# Mutating a minibinder against an exosome subunit from Euryarchaeota

Target, an exosome subunit from Euryarchaeota: MFHSVELRAYCHATEEETRVEGAMRCLSPWGVLQMKRSEGHYGNPIVLITCHLEDSGEIAKFWRRLKEAGAIPEIVETLQERVDDEGVLHLRFDKQKAFAGSIDLARVDDVVAVQAKVAAYPAKKSNAVKVALRYLQEV

Starting minibinder: MSKERKAIKKASKIIAEATEALEKGKGNARGLVKREIAELEKVKGEIKKRLAREAKRLTPSEKRRLEFDYYRISDNIFELKFLQFMAKR

Backbone model:
């Protein structure tokens, strides 16, 4: 149903990396974290932390965790707006709440961003929405 | 396609181009990224003004679309800024 799920979060110079890692692990405890470090301003790096899921079992666990957190109904209700023209489903979770153990969709800038590539053939928005909707309704 | 969605699609293309250029150590990724950030900040600001000033005149569907586009553009800007810092290395 999904080819992959990628989680992305930035650790700003004023944040501890372990807190941002904790937010990532709240959403995906099983994924391997990768880090890219920039030079940033005046030698204070900004770190991009990513988690890339390609294993079908890990992807299924990710969606099950969102279901258990009660996030699926809002995603389904707003699915048309969250899927782009290339068939990627975009989600944004509150980073600070995720660190505290709460999985909440966010309307702020400071997020754990999720990009889920829908296995739609062809990979068009209309097909991707149909595939994702069917999957998410049966999670 | 709306102006906002065209901006998002263009940003995605530029992010991919800049990422490839950085990996190969070739091209002027810094100039491309800087200009795209400026363009996206303008579109983001226009959306914010519409949402603040014209919310009652927008349909619920249009308002929802603009809010999602706003945050998609914001995410693109963050990624471009990160690429800009990486290009200095």
């Amino acid at each position: 149903m999904f080819h992959s799920v990628e989680l992305r979060a930035y650790c700003h110079a004023t944040e501890e990396e372990t807190r941002v890692e904790g937010a990532m692990r709240c959403l995906s405890p099983w994924g391997v974290l990768q880090m890219k470090r920039s030079e940033g301003h005046y030698g204070n790096p900004i770190v991009l932390i990513t988690c890339h899921l390609e294993d079908s079992g890990e992807i299924a666990k990710f969606w099950r965790r969102l279901k258990e957190a009660g996030a699926i109904p809002e995603i389904v209700e707003t699915l048309q707006e969250r899927v782009d023209d290339e068939g990627v489903l975009h989600l944004r979770f509150d980073k600070q709440k995720a660190f505290a153990g709460s999985i909440d969709l966010a309307r702020v800038d400071d997020v754990v961003a999720v990009q889920a590539k829908v296995a739609a053939y062809p990979a068009k928005k209309s097909n991707a929405v149909k595939v994702a909707l069917r999957y998410l309704q049966e999670v | 396609m709306s102006k906002e969605r065209k901006a998002i699609k263009k940003a995605s293309k530029i992010i991919a181009e800049a990422t490839e250029a950085l990996e190969k150590g070739k091209g002027n990724a810094r100039g491309l990224v800087k200009r795209e950030i400026a363009e996206l900040e303008k579109v983001k600001g226009e959306i914010k003004k519409r949402l603040a000033r014209e919310a009652k005149r927008l349909t619920p569907s249009e308002k929802r679309r603009l809010e999602f586009d706003y945050y998609r553009i914001s995410d693109n800007i963050f990624e471009l800024k990160f690429l800009q810092f990486m290009a200095k290395r």

All structures and binding effects described here were computed rather than measured.

1. The first design combined K44R and R64H. Binder K44, in helix 2, had grazed target D109, while R64, in helix 3, had packed against target E81 and formed a salt bridge with it. By the model, the variant was far less likely to bind than the starting design. It had no reliable pose. A weakened charge pair with E81 may have contributed, but the two mutations could not be separated.

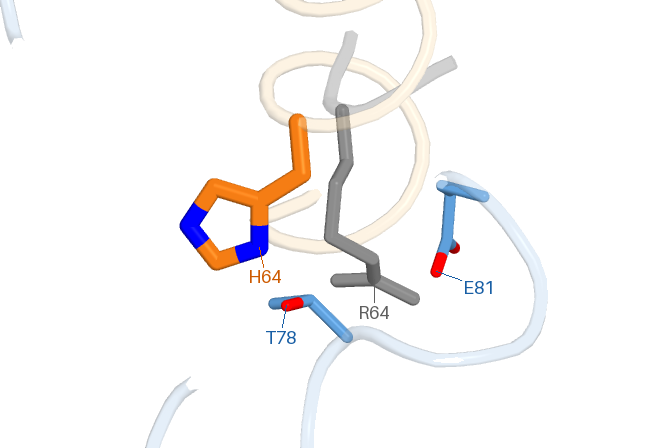
R64H near target T78 and E81, with the old side chain gray, the new one orange and target residues blue. These views use one predicted model apiece and draw its polar contacts as dashes; only those that persist from model to model count as bonds in the text.

2. F68A and Y71D replaced two helix 3 aromatics. F68 had rested on target T78, E81 and R82; Y71 had lain against target R92 and R107, hydrogen bonding to the R107 backbone. The model judged this design less likely to bind. A68 kept only E81, and D71 paired with R107. Binder K44 gained a salt bridge to target D109, but binder R72 lost one to target D84. In this background, the new charge pairs apparently did not offset the losses.

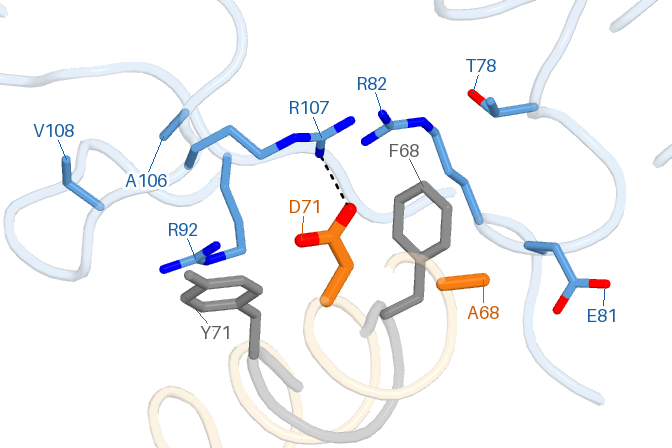
Y71D and F68A beside target T78, E81, R82, R92 and R107.

3. Next came R5A and R64E. R5, in helix 1, had sat near the like-charged target K125, and R64 had paired with target E81. Binding became far less likely, by the model, and no dependable pose emerged. Placing a carboxylate opposite E81 plausibly turned attraction into repulsion, though R5A may have shared the cost.

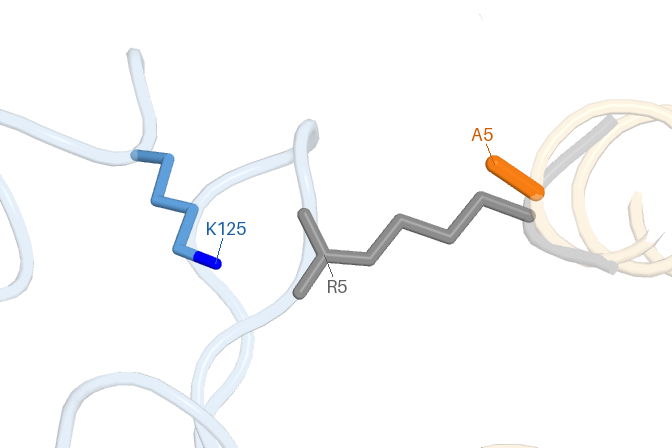
R5A near target K125, overlaid on the starting design's pose.

4. F78A and F85Q removed two phenylalanines from helix 3. F78 had only brushed target Y10, whereas F85 had covered target G40, H41 and I46. This design was more likely to bind, by the model, and became the current lead. A78 packed against Y10, and Q85 kept only I46. Smaller side chains may have let the helix settle better against the target, although neither mutation was tested alone.

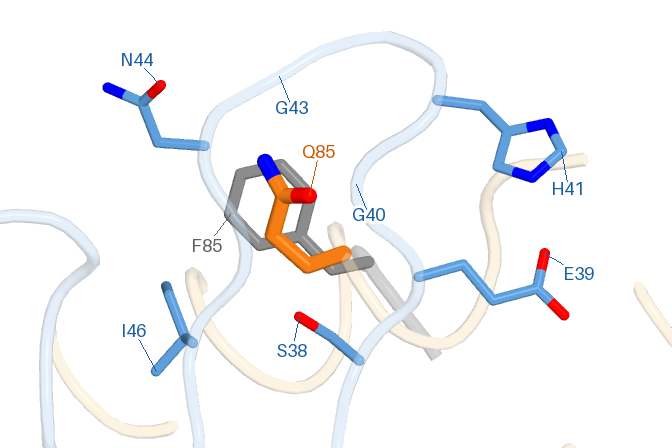
F85Q beside target G40, H41 and I46.

5. K44R was paired with A78Q. In the current lead, K44 formed a salt bridge with target D109, and A78 touched target Y10. The model rated the variant about as likely to bind, so the lead stood. R44 made no lasting contact, Q78 still packed on Y10, and binder Q85 gained a hydrogen bond to target S38. Position 78 evidently had room for more than a methyl group.

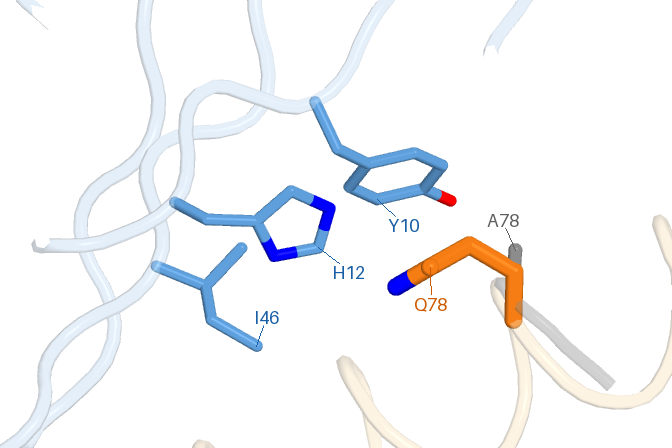
A78Q beside target Y10, H12 and I46.

6. F68R and K81P both fell in helix 3. F68 had packed against target T78, E81 and R82, while K81 had no persistent partner. The result was far less likely to bind, by the model, which could not place it with confidence. Proline lacks a backbone amide hydrogen and may have bent the main binding helix; an arginine near target R82 could also have been repelled.

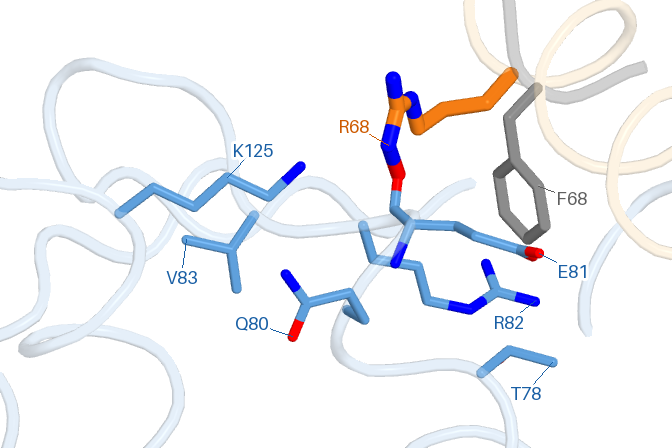
F68R near target T78, E81 and R82.

7. R5W was tried with K88R. In the current lead, R5 made a salt bridge with target D85, and K88, in the binder's tail, had no stable contact. By the model, this design was less likely to bind. W5 packed against D85 and hydrogen bonded to it, while R88 stayed free. Binder S61, F82 and Q85 gained contacts with target E81, R37 and N44, respectively. These contacts did not readily explain the decline.

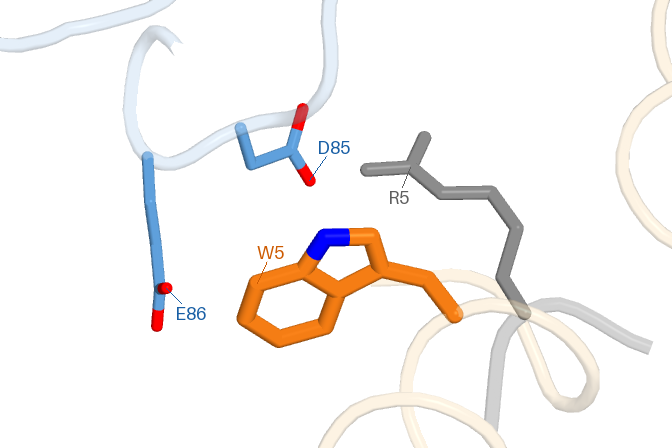
R5W beside target D85 and E86.

8. K44W and F68Y altered the lysine paired with target D109 and the ring lying on target T78, E81 and R82. The model found binding less likely than for the current lead. W44 merely skimmed D109. Y68 kept its packing and added hydrogen bonds to T78 and R82, and binder Q85 bonded to the target N44 backbone. However, binder Y71 let go of target R107, and binder R5 lost its bridge to target D85. The new side chains may have shifted the binder's seating.

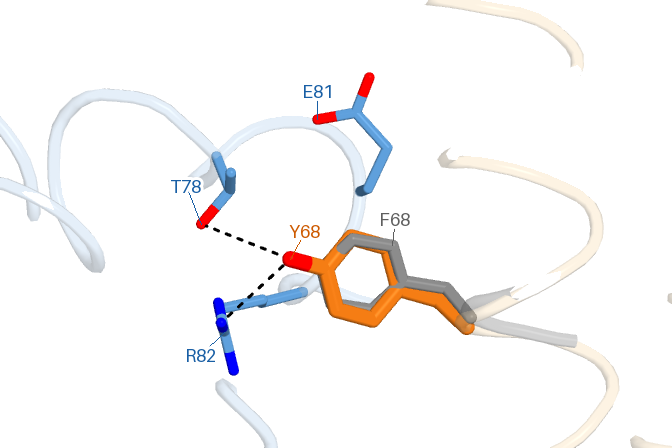
F68Y beside target T78, E81 and R82.

9. E79D shortened the helix 3 acid paired with target R8, and K88E reversed an unengaged charge in the tail. Binding was about equally likely, by the model, and neither mutation was kept. D79 retained R8 and hydrogen bonded to target Y10, while E88 found no partner. Binder E23 paired with target K36 and binder Q85 bonded to the target N44 backbone, but the bridge from binder R5 disappeared. Either acid seemed able to serve R8.

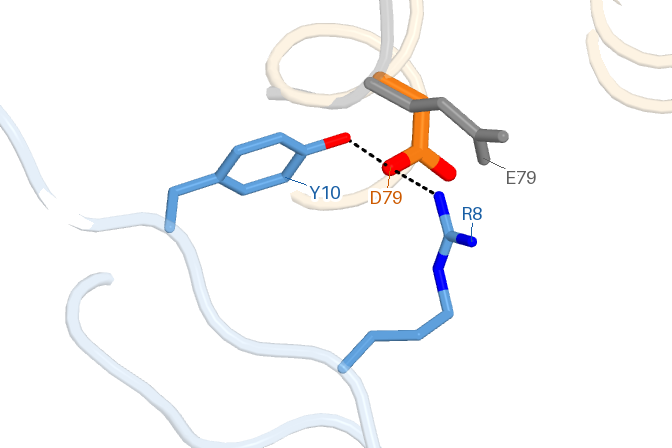
E79D beside target R8 and Y10.

10. F68A and Y71D returned, now alongside A78 and Q85. F68 had packed on target T78, E81 and R82, and Y71 on target R92, R107 and V108, with a hydrogen bond to the R107 backbone. By the model, this design was more likely to bind, and it became the current lead. A68 again kept only E81, but D71 now packed against R92 and formed a salt bridge with it, joining binder D75. This second acid on R92, rather than R107, may explain why the pair fared differently from design 2.

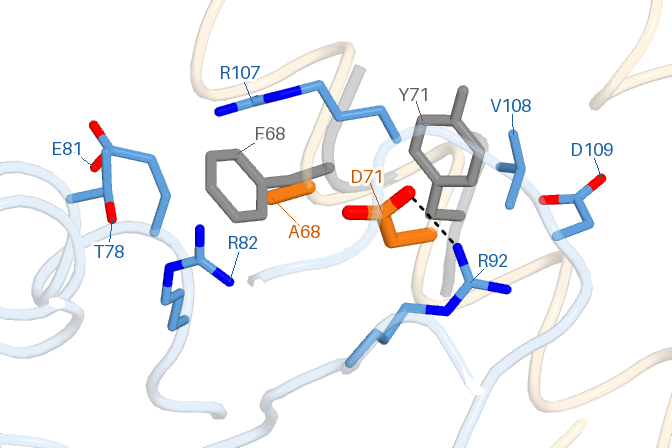
Y71D and F68A beside target T78, E81, R82, R92 and R107.

11. K26E and R89Q changed a loop residue and the binder's last residue, neither of which had held the target. The modelled likelihood of binding was essentially unchanged, and the lead remained. Neither replacement made a steady contact, so these charges probably mattered little.

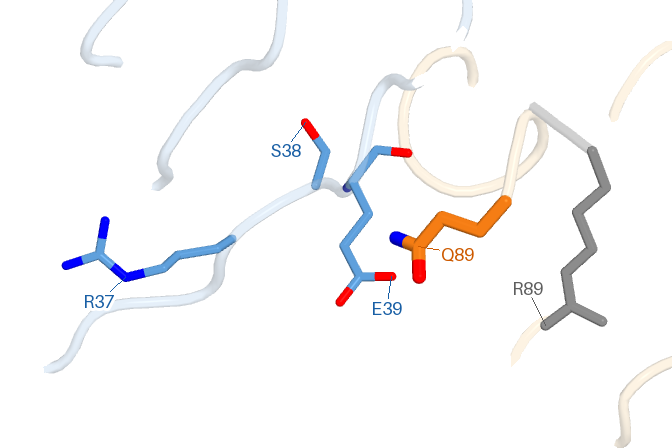
R89Q near target R37, S38 and E39, with the earlier binder overlaid on the new pose.

12. R53K and K56H replaced two helix 2 residues with no regular target contact. The model put this design level with the current lead in likelihood of binding, and it was not adopted. Both new side chains stayed clear of the target, presumably too distant to matter.

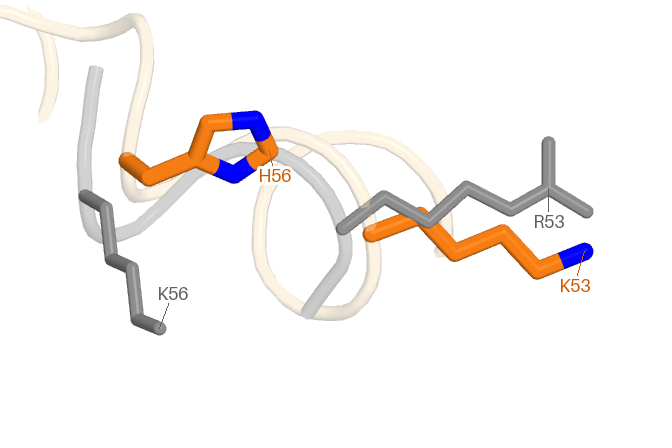
R53K and K56H, with no target residue close enough to draw.

13. G45A, in helix 2, was combined with R89Q; neither original residue had engaged the target. By the model, binding was about as likely as before, so the lead held. A45 remained free, and Q89 touched target S38. Alanine generally suits helices better than glycine, but neither that nor the peripheral contact brought an evident gain.

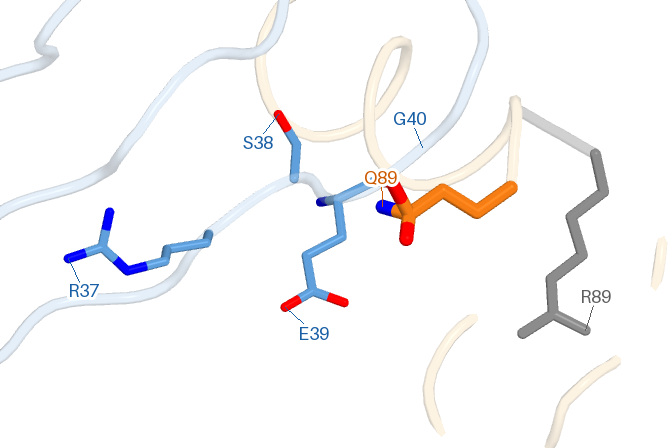
R89Q beside target R37, S38, E39 and G40.

14. A68I and D75E enlarged two helix 3 residues. A68 had touched target E81, and D75 had formed a salt bridge with target R92. The variant was far less likely to bind, by the model, and lacked a credible pose. The longer acid may have spoiled the fit around R92, or the branched isoleucine may have sat poorly against E81; the pair left this unresolved.

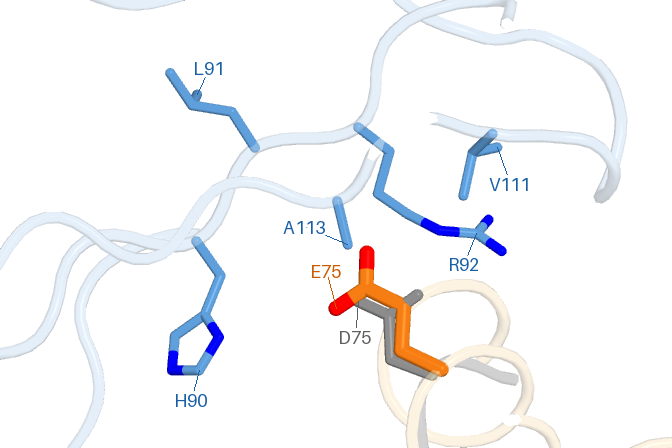
D75E near target H90, R92, V111 and A113, overlaid on the current lead's pose.

15. E36M and G45A changed two helix 2 positions without sustained target contacts. The design was about as likely to bind as the current lead, by the model, and was set aside. Neither M36 nor A45 engaged the target, which probably accounted for the tolerance.

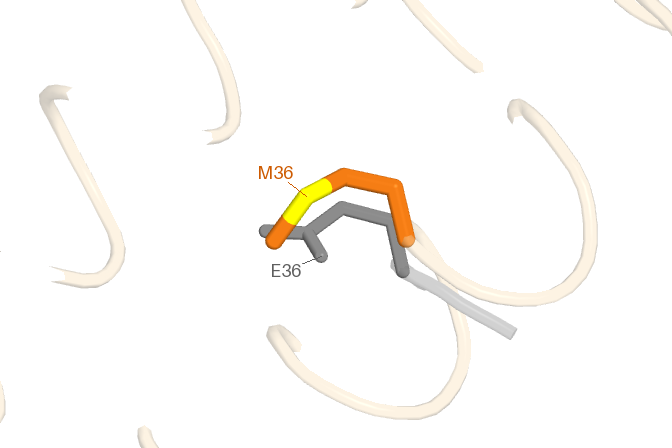
E36M, with no target residue close enough to draw.

16. R64H reappeared with Q85E. R64 had packed and paired with target E81, and Q85 had rested on target I46. The model saw little difference in the likelihood of binding, leaving the lead in place. H64 gave up the salt bridge but packed against T78 and E81. E85 touched target G43, N44 and I46 and hydrogen bonded to the N44 backbone. Unlike design 1, this one tolerated histidine at 64, perhaps because other contacts compensated.

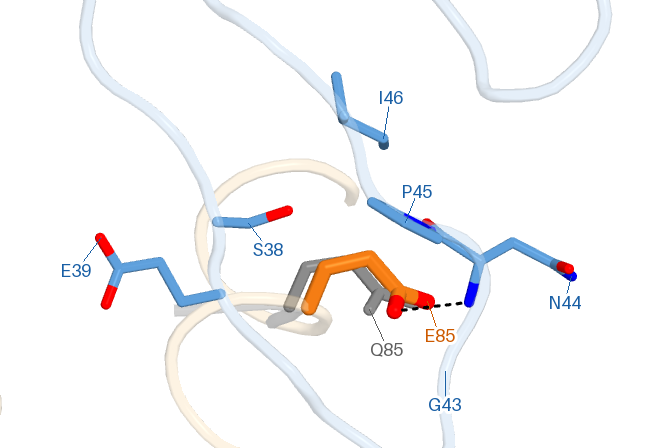
Q85E beside target G43, N44 and I46.

17. K44E and Y70R changed two residues near target D109: K44 had paired with it, and Y70, in helix 3, had grazed it. By the model, binding was about equally likely, and the lead stayed. E44 placed a like charge near D109, while R70 made no lasting contact. As in design 5, the K44 salt bridge appeared dispensable.

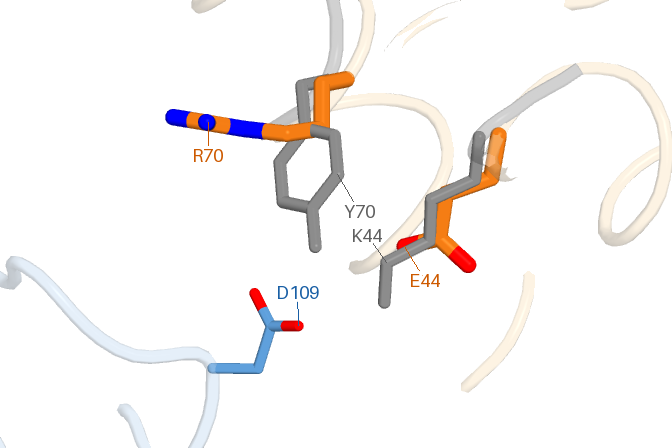
K44E and Y70R near target D109.

The best design overall was design 10, carrying F68A, Y71D, F78A and F85Q. By the model, it was far more likely to bind than the start, and its interface was confidently predicted.

Final sequence: MSKERKAIKKASKIIAEATEALEKGKGNARGLVKREIAELEKVKGEIKKRLAREAKRLTPSEKRRLEADYDRISDNIAELKFLQQMAKR

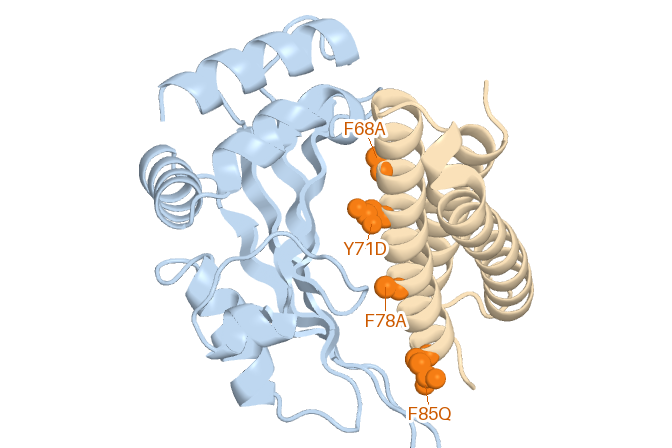
The final complex, with the target pale blue, the binder pale orange and side chains that differ from the start as orange spheres.

The predictions favored an unbroken helix 3 carrying most of the interface. Its acids met the target's arginines, with aspartates at 71 and 75 on R92 and either acid at 79 on R8. Binder F82 packed against target Y10, K36, I46 and L48. Binder S74 hydrogen bonded to target D109, while binder R72 and M86 rested on target H90 and S38. None of these four was varied, so their requirements remained untested.

Around them, the model favored alanine or glutamine at 78, glutamine or glutamate at 85, and arginine or, in one background, histidine at 64 opposite target E81. Alanine at 68 helped together with D71, and only once 78 and 85 had changed. The predictions argued against proline within helix 3, an acid at 64, tryptophan at 5 or 44, and the A68I and D75E combination, although each verdict came from paired mutations.